The site on this Streptomyces alpha-L-rhamnosidase C-terminal domain-containing protein poses a problem in polar chemistry. It offers the edge of a beta sheet, with exposed backbone amides and carbonyls, surrounded by threonines, histidines and arginines. Water already suits these groups, so a binder that covers them must make up for the hydrogen bonds it displaces.

Target sequence: MNQTAESVGYRQLEIAPAVVGDLSHASGSYRTPQGVVSSAWNKDDRGRLTLKVGVPVGSTALVRVPADPQDHVTAHGSSRPTSEGRTADTANYRVGAGRYTFTVG

Starting minibinder, 86 residues: PNRATRLVYIEGVLIPVTATRKREGDEVYYEAEFIDNKGKLIPFKFYYDPKNGAALIESEDYEEFSDDLIFQISDVVFWFIKQLNQ

Computed backbone of the complex, before any changes:
Amino acid sequence: MNQTAESVGYRQLEIAPAVVGDLSHASGSYRTPQGVVSSAWNKDDRGRLTLKVGVPVGSTALVRVPADPQDHVTAHGSSRPTSEGRTADTANYRVGAGRYTFTVG
Amino acid sequence: PNRATRLVYIEGVLIPVTATRKREGDEVYYEAEFIDNKGKLIPFKFYYDPKNGAALIESEDYEEFSDDLIFQISDVVFWFIKQLNQ
């Protein structure tokens, strides 16, 4: 889980999990002045990735979802993420406070 | 047509999901719903994000969705986008 020093009190966060090839899941959390930031990912037996993030009230996050260019990505959540485009290996979203699930297949 | 129904296996039960294509200004979005296995009406909205090739899905019931339901919704929304985006 990555953070930026762009705002006072961790109001603008970066969440960029590294999906290591032999792991099937990982999670982490970090306490900030606004609350707990969380990130957890899981791969199922078909290799589909689920990434769950939690963003505290008062913060926004840039989420870098691991995804190849051909992957279908979905984002489920309390509100609609703002697309920040793709890199070669991530699909990027800005999200507000809440809980979100990204799927990659 | 601006409306379609797709039968989807949701937690082992074949359930009809209906989506309607809508427009607000220049934005196209979709309103969808199904009745879960307990008889509860579950509405959700989705949007196609061409920049990421992705579907963005909103539901007030999201916190209650199982991982299986999330994947089933993820699959069916791309089918709806293809069927209704004409």
């Amino acid at each position: 889980m990555n953070q930026t020093a762009e705002s006072v009190g961790y109001r603008q966060l970066e969440i960029a999990p590294a999906v290591v090839g032999d792991l099937s899941h990982a999670s982490g959390s970090y306490r900030t002045p606004q609350g707990v930031v969380s990130s957890a990912w899981n791969k199922d037996d078909r290799g589909r990735l689920t990434l769950k993030v939690g963003v505290p009230v008062g913060s926004t996050a840039l989420v870098r979802v691991p995804a190849d260019p051909q992957d279908h990505v979905t984002a489920h959540g309390s509100s609609r993420p703002t697309s920040e485009g793709r890199t070669a290996d991530t699909a990027n979203y800005r999200v507000g406070a809440g809980r979100y699930t990204f799927t990659v297949g | 047509p601006n409306r379609a129904t797709r039968l989807v296996y949701i937690e082992g039960v074949l359930i009809p999901v209906t989506a309607t294509r809508k427009r607000e200004g220049d934005e196209v979005y979709y309103e969808a719903e199904f009745i879960d296995n307990k008889g509860k009406l579950i509405p959700f909205k989705f949007y196609y994000d061409p920049k990421n090739g992705a579907a963005l899905i909103e539901s007030e019931d999201y916190e209650e969705f199982s991982d299986d339901l999330i994947f089933q919704i993820s699959d069916v929304v791309f089918w709806f986008i293809k069927q209704l985006n004409q």

All structures and binding outcomes here are computed predictions, and none comes from an experiment.

At the start, binder Ala55 and Ile57, in strand 5, pair with the backbone of target Val73, Ala75 and Gly77. On one side of this seam, binder helix 1 lies over target Thr74, His76, Thr101 and Thr103. On the other, the binder's sheet and an adjoining loop meet target Arg80, Ser83 and Tyr93. Each round alters the running best, which is initially this design.

## Round 1: position 62

With lysine in place of Tyr62, predicted affinity falls relative to the running best. The binder's loop tyrosine rests against target His76, Gly77, Arg99 and Thr101, and hydrogen-bonds to both the backbone and side chain of Thr101. Lysine reaches only target Gly77 and Ser78. A flexible chain seems a poor substitute for a broad ring with a polar tip.

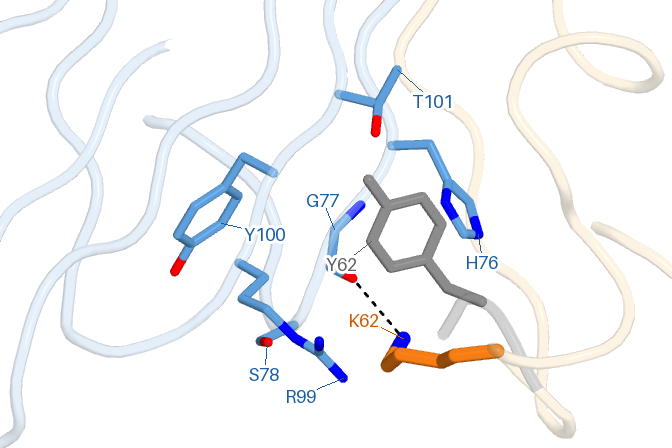
Lysine in place of Tyr62 near target His76, Arg99 and Thr101, with the old side chain gray, the new one orange and target residues blue. Each close-up shows one of several predicted models, with close polar atoms joined by dashes; the description keeps to bonds found in a majority of the models.

## Round 2: position 27

Against the running best, lysine in place of Glu27 is predicted to lose heavily on binding. The strand 3 glutamate forms a salt bridge with target Arg80, whereas the variant cannot be placed reliably on the target. Setting one positive charge against another is the probable cause.

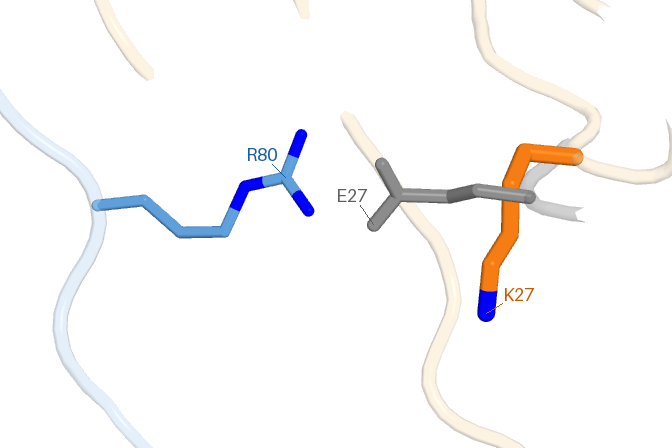
Lysine in place of Glu27, with target Arg80.

## Round 3: position 71

Tryptophan in place of Phe71 is modelled as an affinity-enhancing change. The helix phenylalanine lies against target Arg48 and Thr103. Tryptophan keeps both, extends to target Val104 and Gly105, and hydrogen-bonds to target Thr50. Its larger ring, which carries an NH donor, appears well suited to this partly polar surface. The replacement is carried forward.

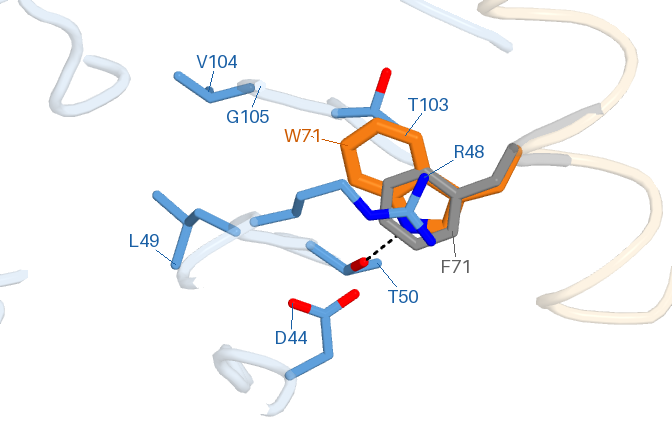
Tryptophan in place of Phe71, with target Arg48, Thr50, Thr103 and Val104.

## Round 4: positions 55 and 75

The variant with valine in place of Ala55 and histidine in place of Asp75 is predicted to perform better than the running best. Valine keeps alanine's backbone bonds to target Val73 and Ala75. On the helix, aspartate only grazes target Arg48, and histidine has no consistent partner. The contacts do not explain the gain, and neither replacement can be credited alone. Both are kept.

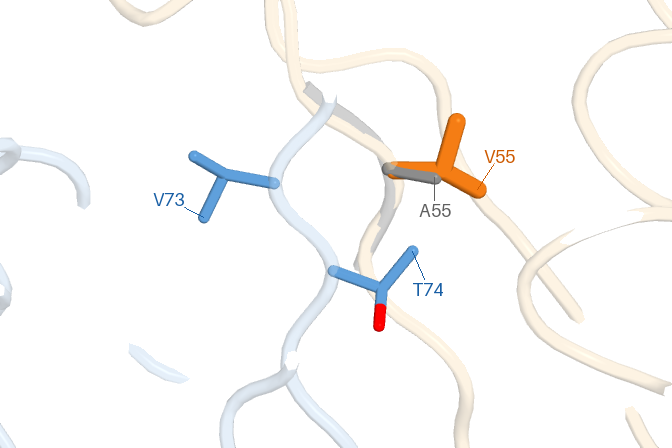
Valine in place of Ala55, with target Val73 and Thr74.

## Round 5: position 74

With alanine in place of Ser74, the binder is expected to bind far more loosely. This helix serine hydrogen-bonds to target Thr74, His76 and Thr103, while alanine makes no lasting contact. Removing the hydroxyl probably leaves polar groups covered but unsatisfied. Farther away, binder Asp49 and Asn52 lose their bonds to target Tyr93.

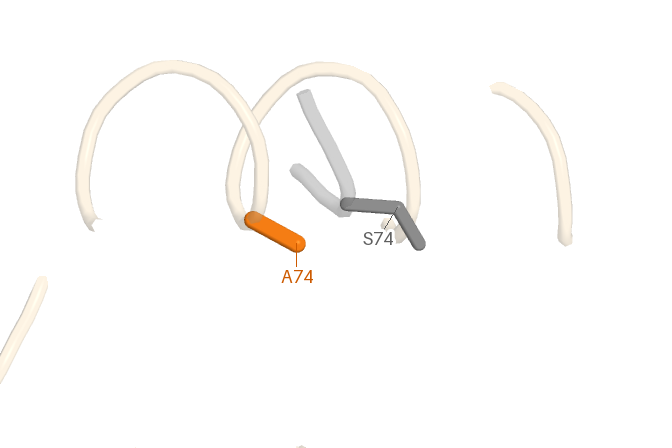
Alanine in place of Ser74, with the old binder laid onto the new pose.

## Round 6: positions 56 and 78

With phenylalanine in place of Leu56 and asparagine in place of Phe78, computed affinity falls sharply. In strand 5, leucine touches target Arg80 and Tyr93, while the new ring spreads along much of the target stretch from Ala75 to Pro81. On the helix, asparagine gives up packing against target His72 and Thr74 and merely brushes the histidine. Crowding at the seam, lost helix packing, or both could be responsible.

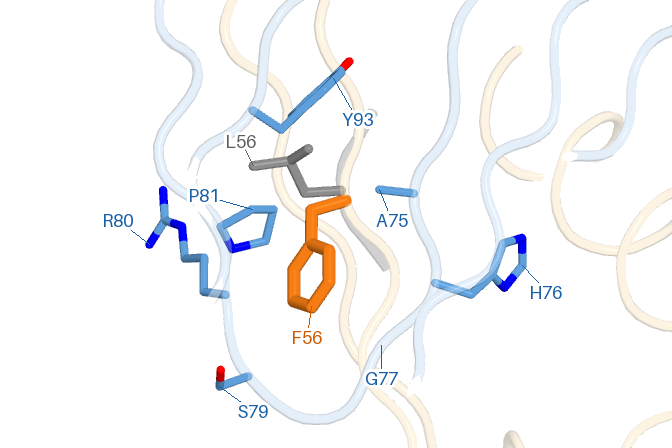
Phenylalanine in place of Leu56, with target Ala75, Arg80, Pro81 and Tyr93.

## Round 7: position 49

Glutamate in place of Asp49 loses to the running best on predicted binding. The strand 4 aspartate hydrogen-bonds to target Ser83 and Tyr93, but glutamate only leans on Ser83. Since the charge is unchanged, the extra methylene presumably carries the carboxylate out of position.

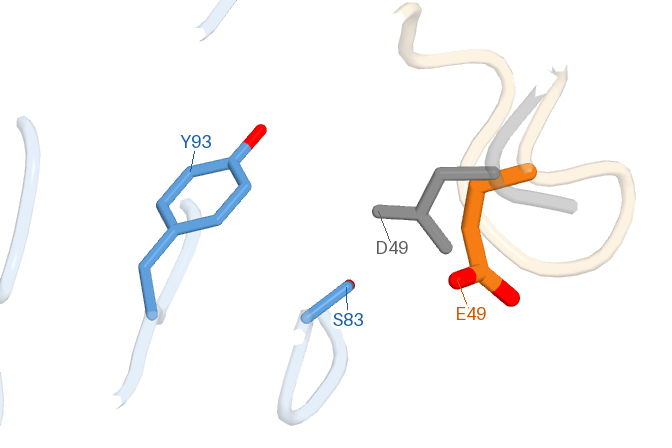
Glutamate in place of Asp49, with target Ser83 and Tyr93.

## Round 8: position 52

Serine in place of Asn52 is computed to be an affinity-reducing change. The loop asparagine hydrogen-bonds to target Ser83 and Tyr93 and to the target backbone at Gly85, Arg86 and Asn92. Serine retains only a bond from its own backbone to Arg86. It seems too short to bridge the groups that an amide, both donor and acceptor, can reach.

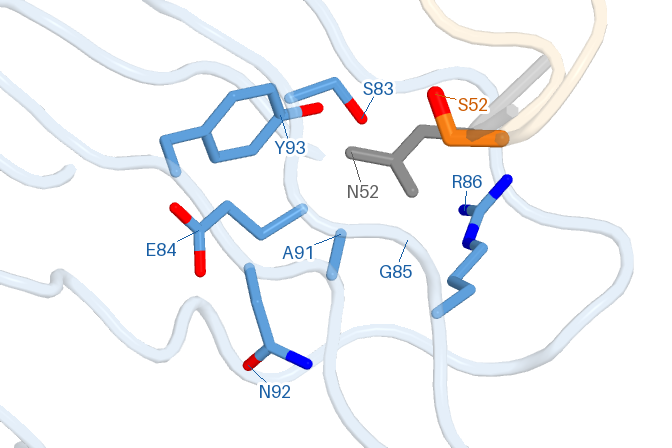
Serine in place of Asn52, with target Ser83, Gly85, Arg86, Asn92 and Tyr93.

## Round 9: position 70

The variant with valine in place of Ile70 is predicted to perform about on par with the running best. One carbon smaller, this helix residue still touches target His76 but no longer reaches target Thr101, suggesting that the latter contact contributes little. Isoleucine stays.

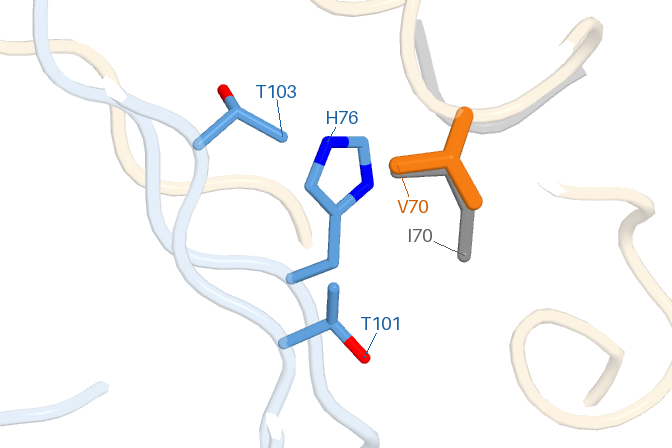
Valine in place of Ile70, with target His76, Thr101 and Thr103.

## Round 10: position 71

With lysine in place of Trp71, the modelled binder holds much more loosely. Tryptophan covers target Arg48, Thr103 and Val104 and bonds to target Thr50. Lysine makes only glancing contact with target Asp44, Arg48 and Thr50. Losing the flat ring is a likely cause, and positive charge near the arginine may add to the cost.

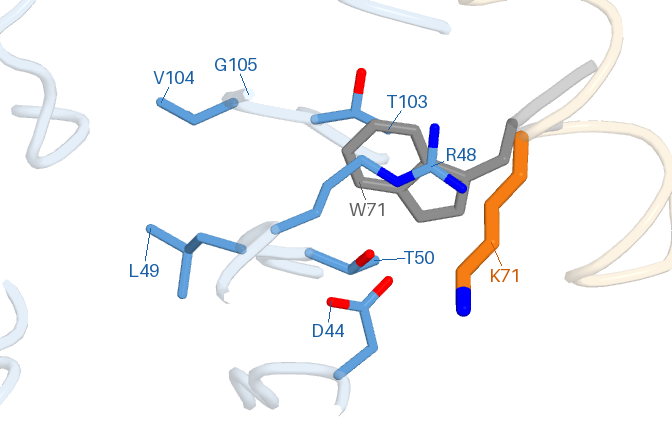
Lysine in place of Trp71, with target Asp44, Arg48, Thr50 and Thr103.

## Round 11: position 55

With leucine in place of Val55, predicted affinity drops below that of the running best. The backbone bonds to target Val73 and Ala75 persist, and contacts elsewhere are both gained and lost, giving no clear explanation. One possibility is that valine, branched at its beta carbon, better supports the strand's extended shape.

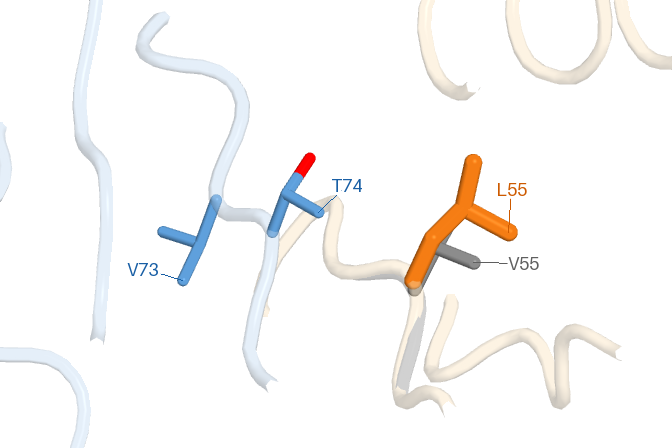
Leucine in place of Val55, with target Val73 and Thr74.

## Round 12: positions 55 and 63

Alanine in place of Val55, together with proline in place of Glu63, loses by a wide margin on computed binding. No dependable bound arrangement emerges. Proline cannot form the loop glutamate's salt bridge to target Arg99 and may distort the loop. Alanine supports strand pairing in the starting design, which casts suspicion on proline, but this round does not separate them.

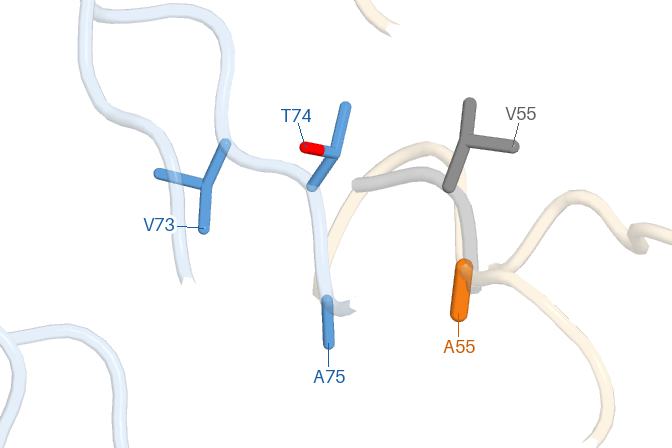
Alanine in place of Val55, laid onto the earlier design's pose, with target Val73, Thr74 and Ala75.

## Round 13: position 56

Alanine in place of Leu56 is predicted to enhance affinity. Leucine's contacts with target Arg80 and Tyr93 give way to a methyl group against target Pro81. Neighboring binder Val55 gains packing against target Thr74 and a bond from its backbone to Tyr93, although binder Asp49 loses its bond to that tyrosine. A smaller side chain may let the strands settle together more comfortably. This variant becomes the running best.

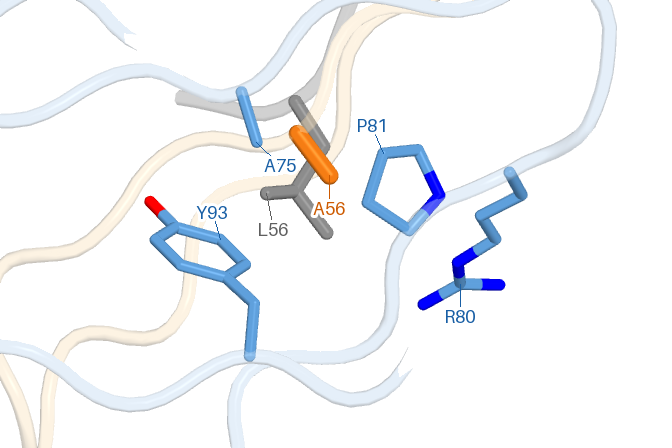
Alanine in place of Leu56, with target Ala75, Arg80, Pro81 and Tyr93.

## Round 14: positions 54 and 59

The variant with tyrosine in place of Ala54 and threonine in place of Ser59 is expected to perform far worse than the running best. Both lie in strand 5. Where alanine touches only target Tyr93, tyrosine adds packing and hydrogen bonds around target Ser83, Gly85 and Asn92. Threonine preserves serine's backbone pairing with target Gly77. These contacts leave the loss unexplained, a reminder that added contacts need not improve a design.

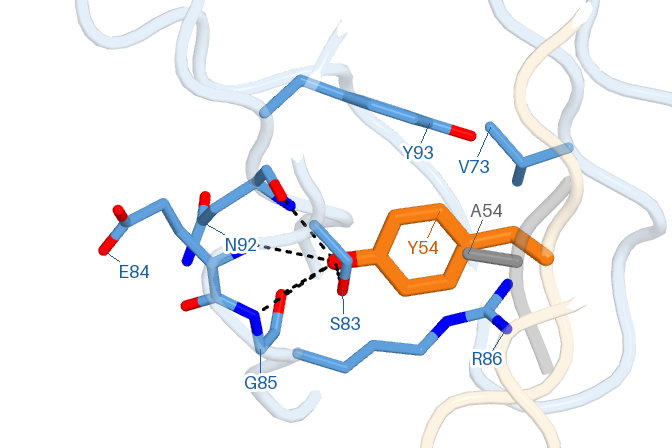
Tyrosine in place of Ala54, with target Val73, Ser83, Gly85 and Tyr93.

## Round 15: positions 59 and 62

With glutamine in place of Ser59 and aspartate in place of Tyr62, the binder is predicted to bind more loosely. Glutamine maintains the backbone bond to target Gly77. Aspartate abandons tyrosine's patch around target His76 and Thr101 and scarcely reaches target Ser78, while binder Glu63 loses its salt bridge to target Arg99. Round 1 points toward the missing tyrosine, though glutamine may contribute.

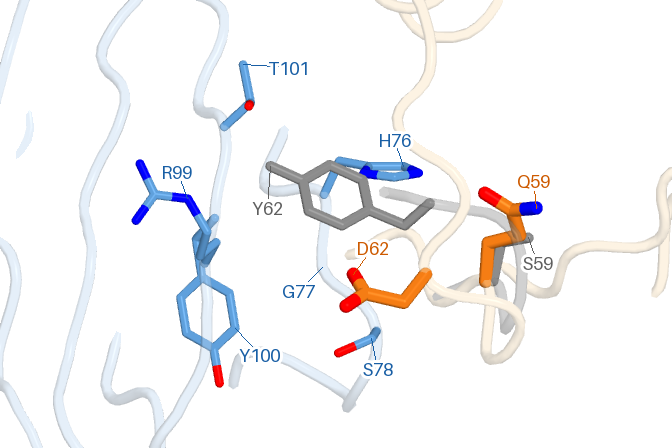
Aspartate in place of Tyr62 and glutamine in place of Ser59, with target His76, Gly77, Arg99 and Thr101.

## Round 16: positions 32 and 58

With glycine in place of Ala32 and asparagine in place of Glu58, modelled affinity falls steeply. Binder position 32, in strand 3, has no regular target contact either way. The strand 5 glutamate lies along target Ser79 and Arg80, but asparagine holds neither, and the binder shifts on the target. Lost negative charge near the arginine may matter, as may a sheet loosened by glycine.

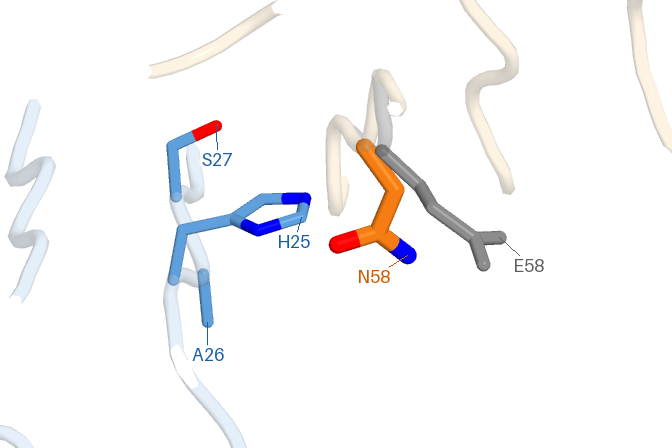
Asparagine in place of Glu58, with the old binder laid onto the new pose and target His25, Ala26 and Ser27 drawn.

## Round 17: position 56

Against the running best, tyrosine in place of Ala56 loses badly on predicted binding. The ring keeps alanine's contact with target Pro81 and adds target Arg80 and Tyr93, but binder Asp49 loses its hold on target Ser83. Since alanine also beats leucine, and the variant containing phenylalanine fares poorly, bulk here probably interferes with the surrounding fit.

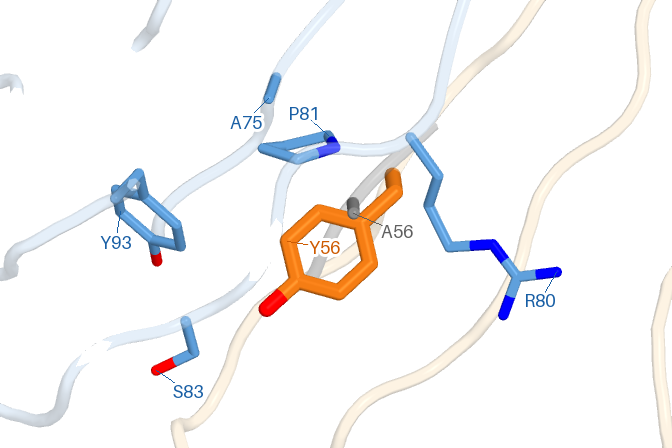
Tyrosine in place of Ala56, with target Arg80, Pro81, Ser83 and Tyr93.

## Round 18: positions 57 and 78

Glutamate in place of Ile57, with leucine in place of Phe78, is computed to reduce affinity greatly. The strand isoleucine covers target Thr74 and His76, and the helix phenylalanine covers target His72 and Thr74. The variant yields no trustworthy complex. Burying a carboxylate at the seam would plausibly be costly, but its effect cannot be separated from loss of the ring.

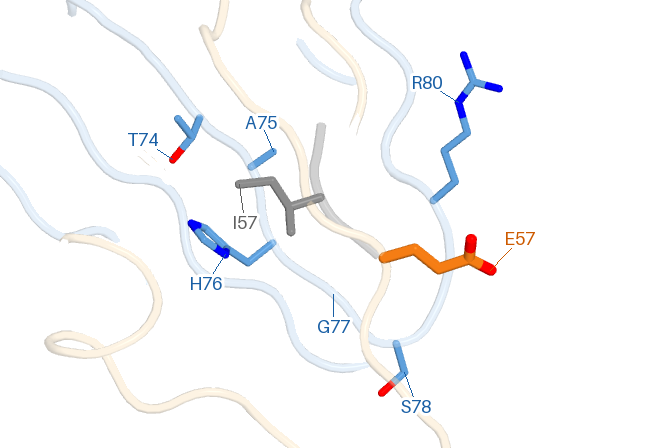
Glutamate in place of Ile57, laid onto the earlier design's pose, with target Thr74, Ala75, His76 and Gly77.

## Round 19: position 57

The variant with phenylalanine in place of Ile57 is predicted to perform far worse than the running best. Backbone pairing and contact with target His76 survive, but packing against target Thr74 disappears. Binder Ser74 also loses its bond to that threonine, and binder Tyr62 loses packing against target Arg99 and Thr101. Hydrophobicity alone seems insufficient, as the rigid ring may displace its neighbors.

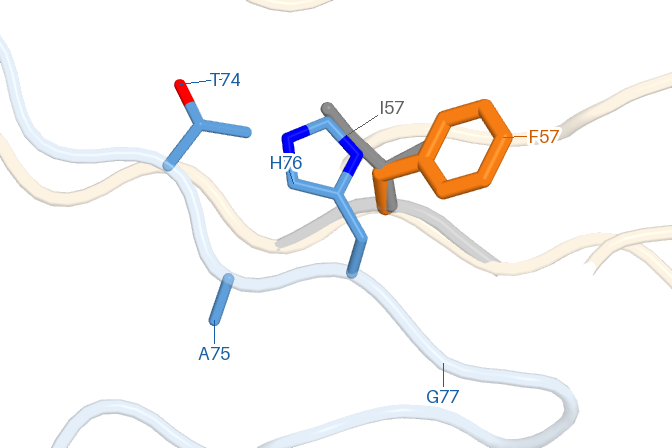
Phenylalanine in place of Ile57, with target Thr74, Ala75, His76 and Gly77.

## What this target wants

The overall best is the round 13 design, which carries Val55, Ala56, Trp71 and His75 and is predicted to bind far better than the start. In its confidently modelled interface, binder His75 now hydrogen-bonds to target Arg48.

Final sequence: PNRATRLVYIEGVLIPVTATRKREGDEVYYEAEFIDNKGKLIPFKFYYDPKNGAVAIESEDYEEFSDDLIWQISHVVFWFIKQLNQ

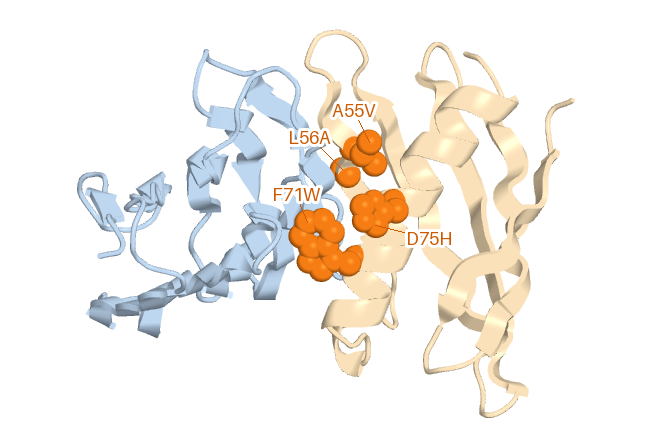
The whole final complex, with the target pale blue, the binder pale orange and side chains that differ from the start as orange spheres.

The predictions favor a binder strand that pairs through positions 55, 57 and 59 with the target edge from Val73 to Gly77. Along that strand, they prefer beta-branched Val55 and Ile57, with a small alanine between them.

On the binder's helix, they favor the hydroxyl of Ser74 among target Thr74, His76 and Thr103, and the broad, hydrogen-bonding ring of Trp71 beside target Arg48 and Thr50. Binder position 70 accepts isoleucine or valine. Binder Phe78 seems worth keeping, although it is never replaced alone.

Around this core, the favored binder has Tyr62 spread over target Thr101, Asp49 reaching target Ser83, Asn52 beside target Gly85 and Arg86, and an acidic Glu27 facing target Arg80. Binder Glu58 and Glu63 also meet arginines, though the evidence for them comes from paired replacements.

The predictions argue against positive charge opposite the target's arginines, bulk at binder position 56, phenylalanine at 57, and shortening or lengthening polar side chains that already reach their partners. On this polar surface, they reward side chains of fitting size with well-placed hydrogen bonds over those that simply touch more of the target.